Mutational analysis of a nanobody designed against a YdhG-like protein

The target is a YdhG-like domain-containing protein from Lactobacillaceae.

Target sequence: MPSRVKVTDTNDYINKAAIAAQPILSTLAQLITSELLDFTAKIKWNLPFYEHDKQYVSIAAYQAHVSLSISADLDDATLTAAKTAGYATGQKRLNIGLDQPVPVALVRQVLQLIA

Starting nanobody, numbered sequentially along the chain: QVQLVESGGGLVQAGDSLRLSCAASGRTFRGTLMAWFRQAPGKEREFVAAIITSNDYTYYADSVRGRFTISKDNAKNTVNLRMNSLKSEDTAIYYCAAIVRRPNSSGGNGDYDVYWGQGTQVTVSS

Folding the sequences together gives this model.
């Protein structure tokens, strides 16, 4: 049973993440703070969260990808843009494979859904 | 299977520039993420910059963005880190890393090997 190392803030989470995920996590954190100026960073469920009112975004590293998850459903335009660019999605999330670049324009589009 | 050798470290003054090089042997760079990490005494190793060798996409830690530039030379199998406007906080051992996907990993389920160089010391005096 794997144990999870408790993290204190986003930077600590990133430094403890798998080496291959750290560049992606670092870039996503920078985009979140630059696009969502009123959001406050915290740790929830041992993950970075950024919250303002009822809206949130979080990032998480998994074995083969990093997820950007938001409090709103992705709209059809965003789902289409992700599919066209080759990035997997869920109802409220964008996944970035560890061997994929961070799709900056697409990430900004996702973040605007909760701005 | 991949050997990495860093060079270019040294003692410099705050505000100076320095260029680190990482020479790779054993494999081509294609499909490899090449990165620089650093570790100051008593601290955890931290990400600095990375480049995807197949398409030159680059990543930077927030603390170095705008000051450091990562680049590669496929002909020489080298990755370089140009460090401008150096600060005392940049003092660390800098490590080159190659993050290589293992062959036959269907689905890419996190089967990556990380190869490290020996490190090169950068010391920035105030």
């Amino acid at each position: 049973m794997p144990s999870r190392v408790k993290v204190t803030d986003t930077n600590d989470y990133i430094n403890k993440a798998a080496i291959a995920a750290q560049p992606i996590l670092s870039t996503l954190a920078q985009l979140i703070t630059s696009e969502l100026l009123d959001f406050t960073a915290k740790i929830k469920w041992n993950l970075p969260f950024y919250e303002h009112d009822k809206q949130y975004v979080s990032i998480a590293a998994y074995q083969a990808h990093v997820s950007l998850s938001i409090s709103a459903d992705l709209d059809d335009a965003t789902l289409t843009a992700a599919k066209t660019a080759g990035y997997a999605t869920g109802q409220k999330r964008l996944n970035i494979g560890l061997d994929q670049p961070v799709p900056v324009a697409l990430v900004r589009q996702v973040l605007q859904l909760i701005a | 299977q991949v050997q990495l050798v860093e060079s270019g470290g040294g003692l410099v003054q705050a505000g100076d520039s320095l260029r680190l090089s990482c020479a790779a042997s054993g494999r081509t760079f294609r499909g490899t993420l090449m990165a620089w990490f650093r570790q100051a005494p008593g601290k955890e190793r931290e990400f600095v910059a990375a480049i995807i060798t197949s398409n030159d996409y680059t990543y930077y830690a927030d603390s170095v963005r705008g000051r450091f530039t990562i680049s590669k030379d496929n002909a020489k199998n080298t990755v370089n880190l140009r460090m401008n406007s150096l600060k005392s906080e940049d003092t660390a051992i800098y490590y080159c890393a190659a993050i290589v996907r293992r062959p036959n990993s269907s689905g890419g389920n996190g089967d990556y090997d990380v190869y490290w160089g020996q490190g090169t010391q950068v010391t920035v005096s105030s």

All structures and binding outcomes described here are computed predictions, not measurements.

1. The first candidate combines L33V in CDR1 with G107M and G110T in CDR3. Binder Leu33 grazes target Ala20 and Pro23, Gly110 grazes target Gln63 and Ala64, and Gly107 has no consistent partner. With these mutations, the nanobody is predicted to bind more loosely, so the starting sequence remains the working design. Val33 now brushes target Leu98 and Asp99, Thr110 brushes only target Gln63, and Met107 finds no partner. These marginal contacts do not explain the loss.

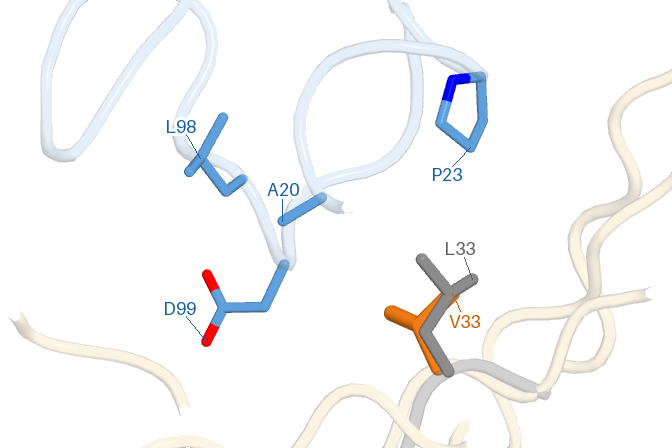
L33V is shown with target Ala20, Pro23, Leu98 and Asp99, with the old side chain gray, the new one orange and target residues blue. The close-ups each come from a single predicted structure, whose polar contacts are dashed; the description keeps to bonds found in a majority of the models.

2. I52F and Y57M alter CDR2. Binder Ile52 rests on target Pro101, while Tyr57 lies against target Pro101 and Val102 and hydrogen-bonds to the Val102 backbone. The variant shows a predicted loss of affinity. Phe52 spreads over target Asp99, Gln100 and Pro101, and Met57 meets target Val104 without the hydrogen bond. Although some contacts form elsewhere, binder Tyr59 loses its contact with target Ile24 and its bond to the target Gln100 backbone. The lost bonds may outweigh the added packing.

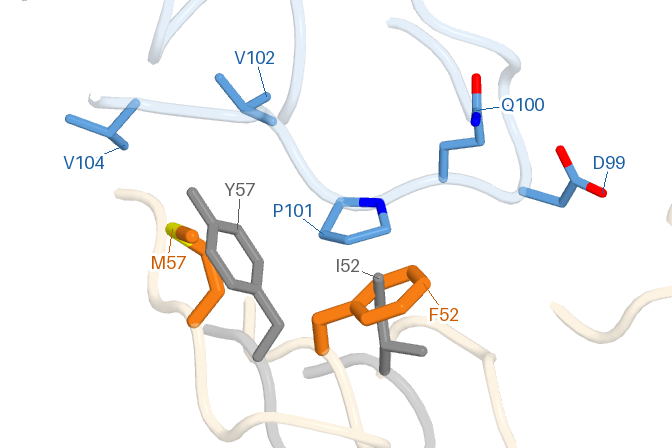
Y57M and I52F are shown with target Asp99 through Val102 and Val104.

3. Y57N and Y59F replace the CDR2 tyrosines. Binder Tyr57 bonds to the backbone of target Val102, and Tyr59 bonds to that of target Gln100 while contacting target Pro23, Ile24 and Val102. In predicted binding, the pair is a large step backward. Asn57 still touches target Pro101, and Phe59 keeps target Pro23 and Ile24, but both hydrogen bonds disappear, as does the salt bridge from binder Glu44 to target Lys16. The tyrosine hydroxyls probably anchor CDR2, though their separate contributions are unresolved.

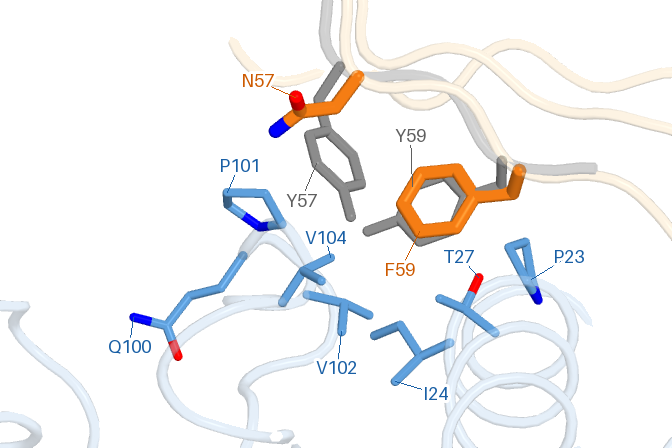
Y59F and Y57N are shown with target Pro23, Ile24 and Gln100 through Val102.

4. I52L changes the branching of the binder side chain that rests on target Pro101. This variant is expected to keep about the affinity of the working design, and it is not adopted. Leu52 reaches target Asp99 and Gln100 as well as Pro101. The site appears to accept a similar aliphatic group, with little benefit here from the wider contact.

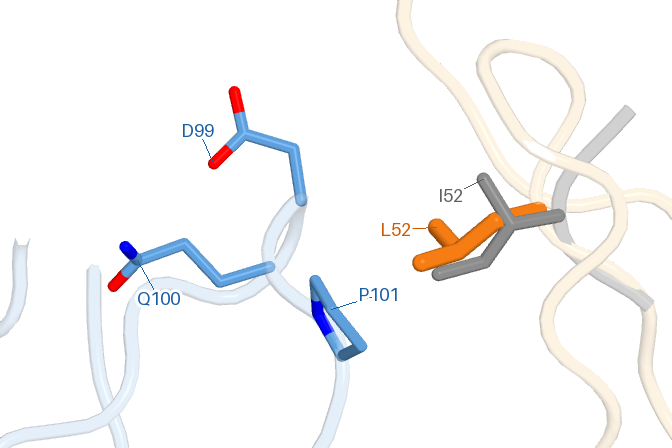
I52L is shown beside target Asp99, Gln100 and Pro101.

5. I52S, N55F and Y59I are introduced together. Binder Ile52 contacts target Pro101, which Asn55 only skims, and Tyr59 bridges the target helix at Pro23 and the target loop at Gln100. The mutated nanobody is predicted to bind far more loosely. It cannot be placed reliably on the target, so its contacts are unknown. Removal of the bridging tyrosine is a plausible cause, but the other mutations may contribute.

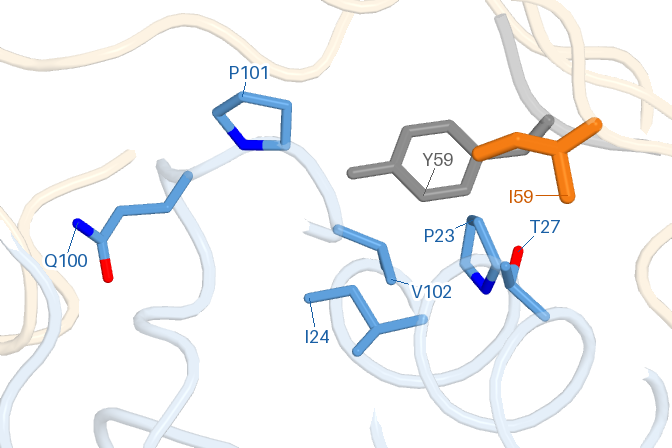
Y59I is shown with target Pro23, Ile24, Thr27 and Gln100 through Val102.

6. Y59W enlarges the binder ring that sits among target Pro23, Ile24 and Val102 and bonds to the target Gln100 backbone. The result is a large predicted loss of affinity. No dependable binding geometry emerges. Aromatic character alone seems insufficient, perhaps because the bulkier indole cannot reproduce the fit and hydrogen bond of tyrosine.

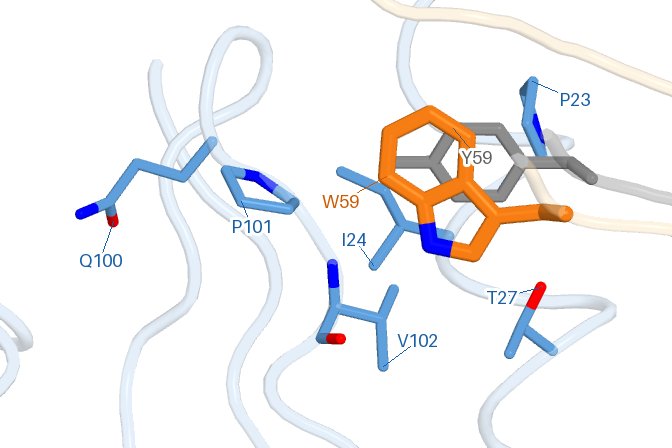
Y59W is shown among target Pro23, Ile24, Gln100 and Val102.

7. G110V adds a side chain where binder Gly110 lightly touches target Gln63 and Ala64. In modelled binding, it is neither a gain nor a loss, and the working design is unchanged. Val110 touches the same residues just as lightly, while binder Tyr112 gains a hydrogen bond to the target Asp99 backbone. This edge of the interface apparently has room for valine.

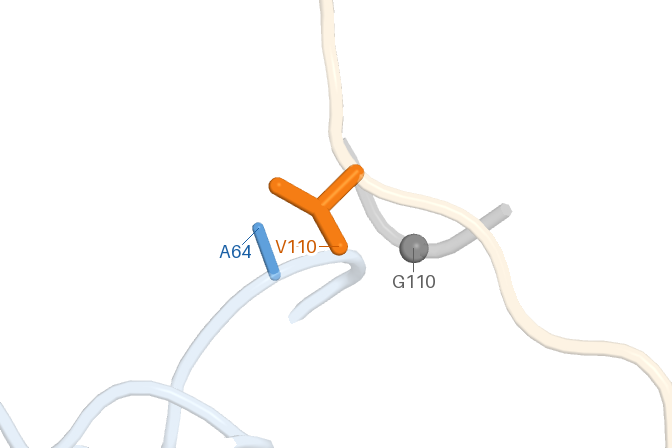
G110V is shown near target Ala64, with the old binder superposed on the new pose.

8. L33N puts a polar amide in place of binder Leu33, which makes only glancing contact with target Ala20 and Pro23. The variant is expected to lose much of its affinity. Its position on the target is uncertain, and the sparse original contacts do not account for so large an effect. Leucine may support the neighbouring binder loops, or an amide may be poorly accommodated beside this nonpolar patch.

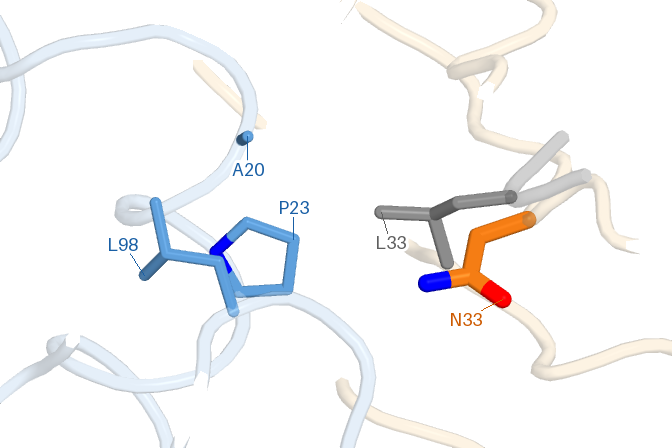
L33N is shown with target Ala20, Pro23 and Leu98.

9. I52Y introduces a phenol ring where binder Ile52 meets target Pro101. With this mutation, the nanobody is predicted to bind more loosely. Tyr52 lies against target Gln100 and Pro101 and hydrogen-bonds to the Gln100 backbone, but binder Tyr59 loses its own bond to that backbone and its contact with target Ile24. The same losses accompany Phe52 in candidate 2, suggesting that a ring at position 52 disturbs Tyr59.

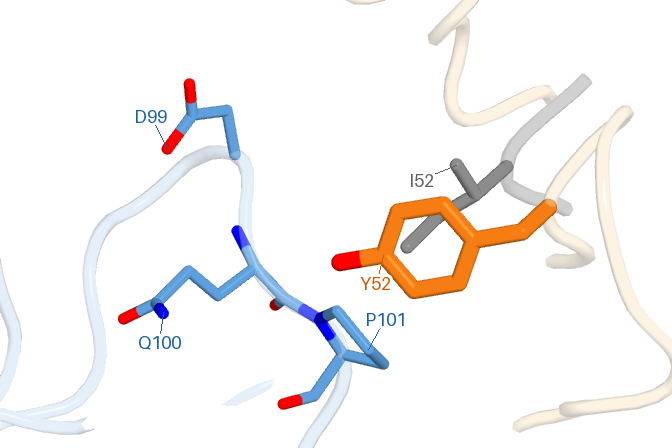
I52Y is shown beside target Asp99, Gln100 and Pro101.

10. D56G in CDR2 is combined with R101K and D111T in CDR3. Binder Arg101 forms a salt bridge with target Asp99, whereas binder Asp56 and Asp111 have no persistent target contacts. In predicted binding, the combination is an improvement, and it becomes the working design. Lys101 preserves the salt bridge, Gly56 remains without a partner, Thr111 brushes target Gln63, and binder Tyr112 gains a bond to the target Asp99 backbone. Removing two negative charges may ease the approach to that acidic residue, but no single mutation can be credited.

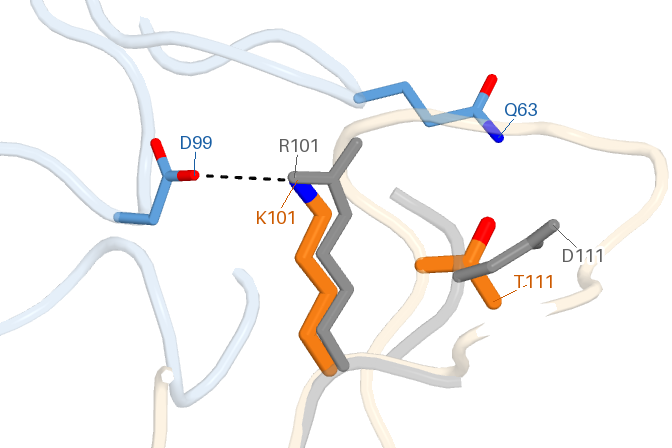
R101K and D111T are shown with target Gln63 and Asp99.

11. Y57V and I99W affect separate patches. Binder Tyr57 contacts target Pro101 and bonds to the target Val102 backbone, while binder Ile99 sits against target Ile19 and Ala20. The variant shows a large drop in computed affinity and has no well-defined placement. Valine cannot supply the side-chain hydrogen bond, and tryptophan may crowd the target helix, so either could be responsible.

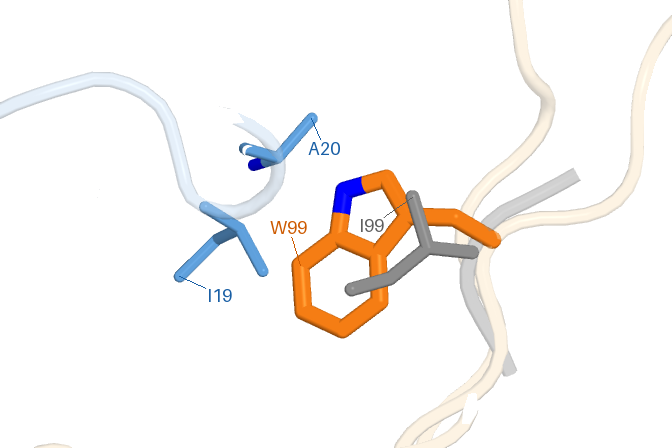
I99W is shown with target Ile19 and Ala20, with the variant superposed on the earlier design's pose.

12. Y59S removes the ring of binder Tyr59, which contacts target Pro23, Ile24 and Val102 and bonds to the target Gln100 backbone. For predicted binding, this is a major step backward. The nanobody shifts, and Ser59 contacts target Ser26 and Thr27, hydrogen-bonding to the latter. Binder Tyr57 loses its backbone bond, and binder Glu44 moves away from target Asp12 and Lys16. A hydroxyl on so short a side chain probably cannot link the target helix and loop.

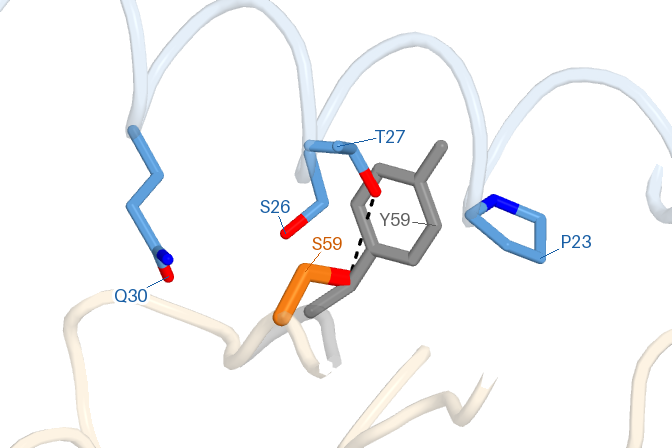
Y59S is shown with target Pro23, Ser26, Thr27 and Gln30, with the old binder superposed on the new pose.

13. L33V, G110N and Y112K are tested together. Binder Leu33 skims target Pro23, Gly110 skims target Gln63 and Ala64, and Tyr112 lies against target Ala20 and Leu98 while bonding to the target Asp99 backbone. The variant is expected to lose a great deal of affinity. No trustworthy arrangement of the complex is obtained. Lysine probably suits the nonpolar patch poorly, although L33V, also present in candidate 1, or G110N may share the blame.

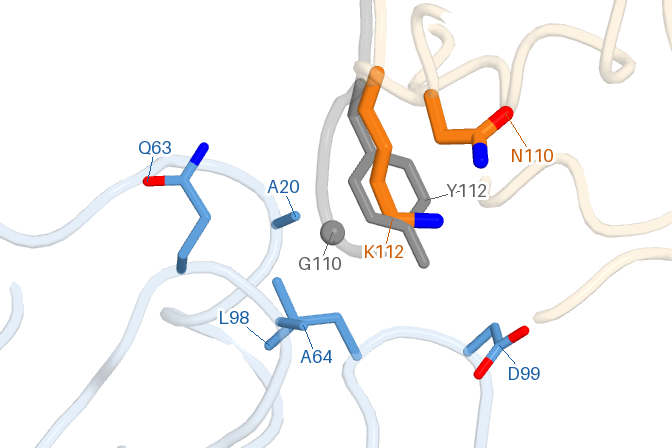
Y112K and G110N are shown with target Ala20, Gln63, Ala64, Leu98 and Asp99.

14. I52L and G110V now appear together, replacing binder Ile52 on target Pro101 and binder Gly110 near target Gln63 and Ala64. The nanobody is predicted to bind more tightly, and both mutations enter the working design. Leu52 keeps the proline contact, Val110 settles against target Ala64 and bonds through its own backbone to target Gln63, and binder Thr32 reaches target Asp99. Closer seating of the loops may explain the gain. Each mutation alone is about neutral in the starting sequence, so the benefit may depend on their pairing or on the mutations from candidate 10.

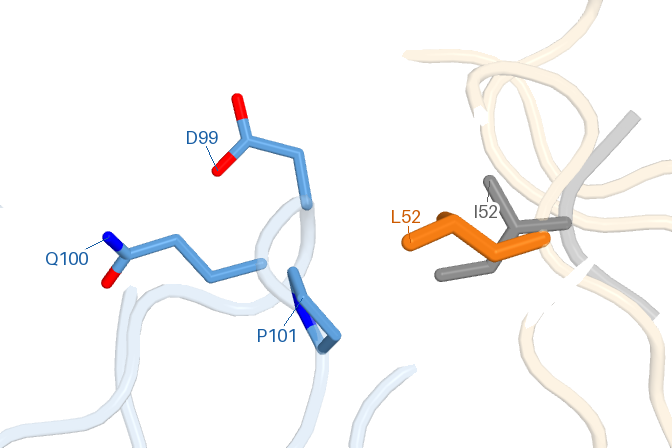
I52L is shown with target Asp99, Gln100 and Pro101.

15. Y57I replaces the binder tyrosine that contacts target Pro101 and bonds to the target Val102 backbone. The result is a predicted loss of affinity. Ile57 retains the proline contact but not the bond. Binder Tyr59 trades target Ile24 for Val102, and binder Thr32 and Leu52 lose target Asp99 and Pro101, respectively. Like methionine and asparagine at this position, isoleucine appears unable to replace the anchoring hydroxyl.

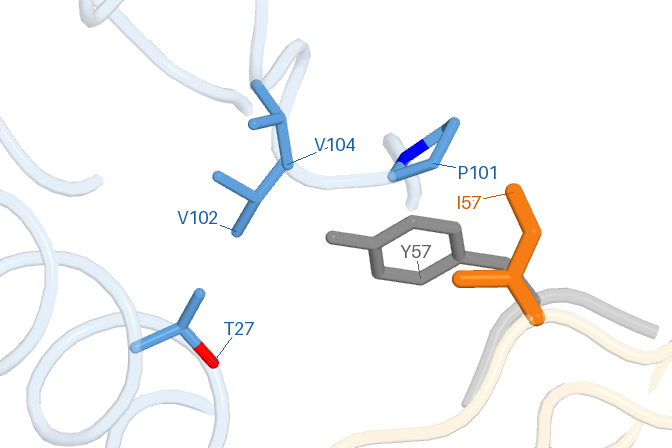
Y57I is shown with target Thr27, Pro101, Val102 and Val104.

16. L52V shortens the binder side chain on target Pro101, and I99L moves the branch point of the one on target Ile19 and Ala20. In computed binding, the pair falls far behind the working design. Val52 no longer holds a stable contact, and binder Thr32 loses target Asp99, whereas Leu99 keeps both partners. Insufficient reach at position 52 is a likely cause, but an effect of the Leu99 shape cannot be excluded.

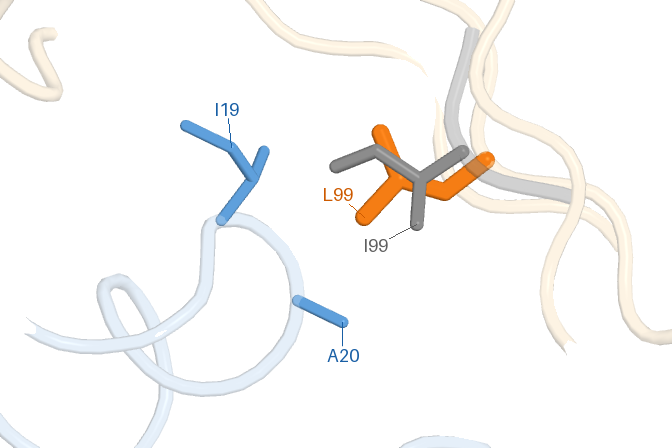
I99L is shown beside target Ile19 and Ala20.

17. I99V trims one carbon from binder Ile99, which contacts target Ile19 and Ala20. The variant is expected to gain affinity and becomes the working design. Val99 keeps only target Ala20, and binder Tyr112 loses its contact with that residue, so the contacts do not explain the gain. A smaller side chain that retains β-branching may sit against the helix with less strain.

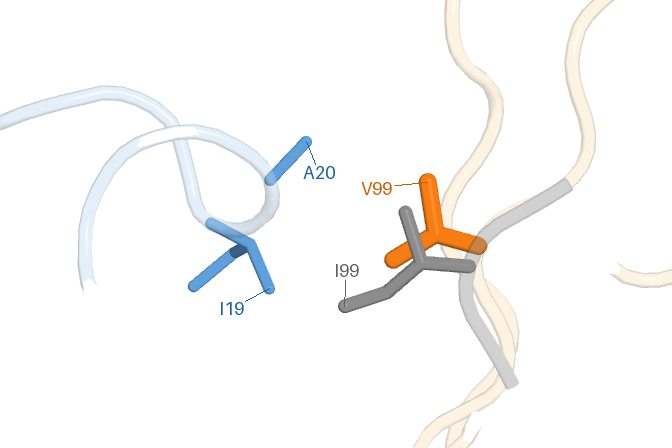
I99V is shown beside target Ile19 and Ala20.

The best design overall is candidate 17, which carries I52L, D56G, I99V, R101K, G110V and D111T. It is predicted to bind far better than the starting nanobody, and its interface is modelled with confidence.

Final sequence: QVQLVESGGGLVQAGDSLRLSCAASGRTFRGTLMAWFRQAPGKEREFVAAILTSNGYTYYADSVRGRFTISKDNAKNTVNLRMNSLKSEDTAIYYCAAVVKRPNSSGGNVTYDVYWGQGTQVTVSS

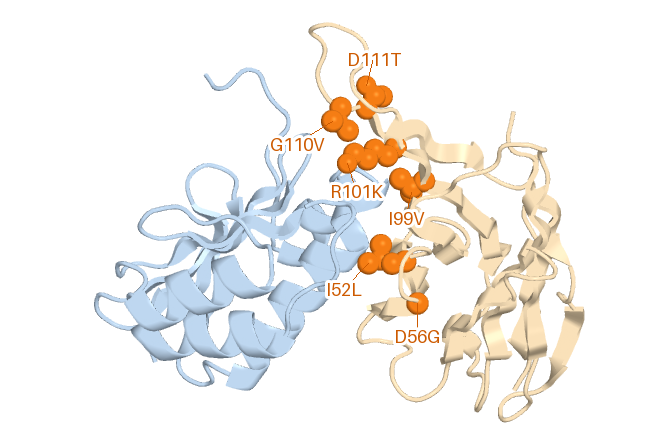
The final complex is shown with the target pale blue, the binder pale orange and the side chains that differ from the start as orange spheres.

Against this target, the predictions favor a binder that holds both the helix around Ile19 to Gln30 and the loop from Leu98 to Val102. Tyrosines at binder positions 57 and 59 hydrogen-bond to the backbone of that loop, and Tyr59 also contacts the helix. Every candidate that replaces either one fares worse. The framework supplies further contacts that are not probed by mutation: binder Phe37 and Trp116 join CDR3 Val114 around target Ile19, binder Phe47 covers target Pro23 and Ser26, and binder Tyr60, Asp62 and Arg65 engage target Gln30.

Around this core, the predictions favor a medium aliphatic side chain at binder position 52 against target Pro101, a compact valine at 99 against target Ala20, and a positive charge at 101 opposite target Asp99. They support keeping binder Leu33 and, less directly, Tyr112. Binder Leu52, Gly56, Lys101, Val110 and Thr111 show a benefit only as parts of combinations. The changes to avoid are asparagine at 33, an aromatic ring at 52, and loss of either CDR2 tyrosine. Short side chains at 52, tryptophan or leucine at 99 and lysine at 112 are also suspect, although each is tested only alongside other mutations.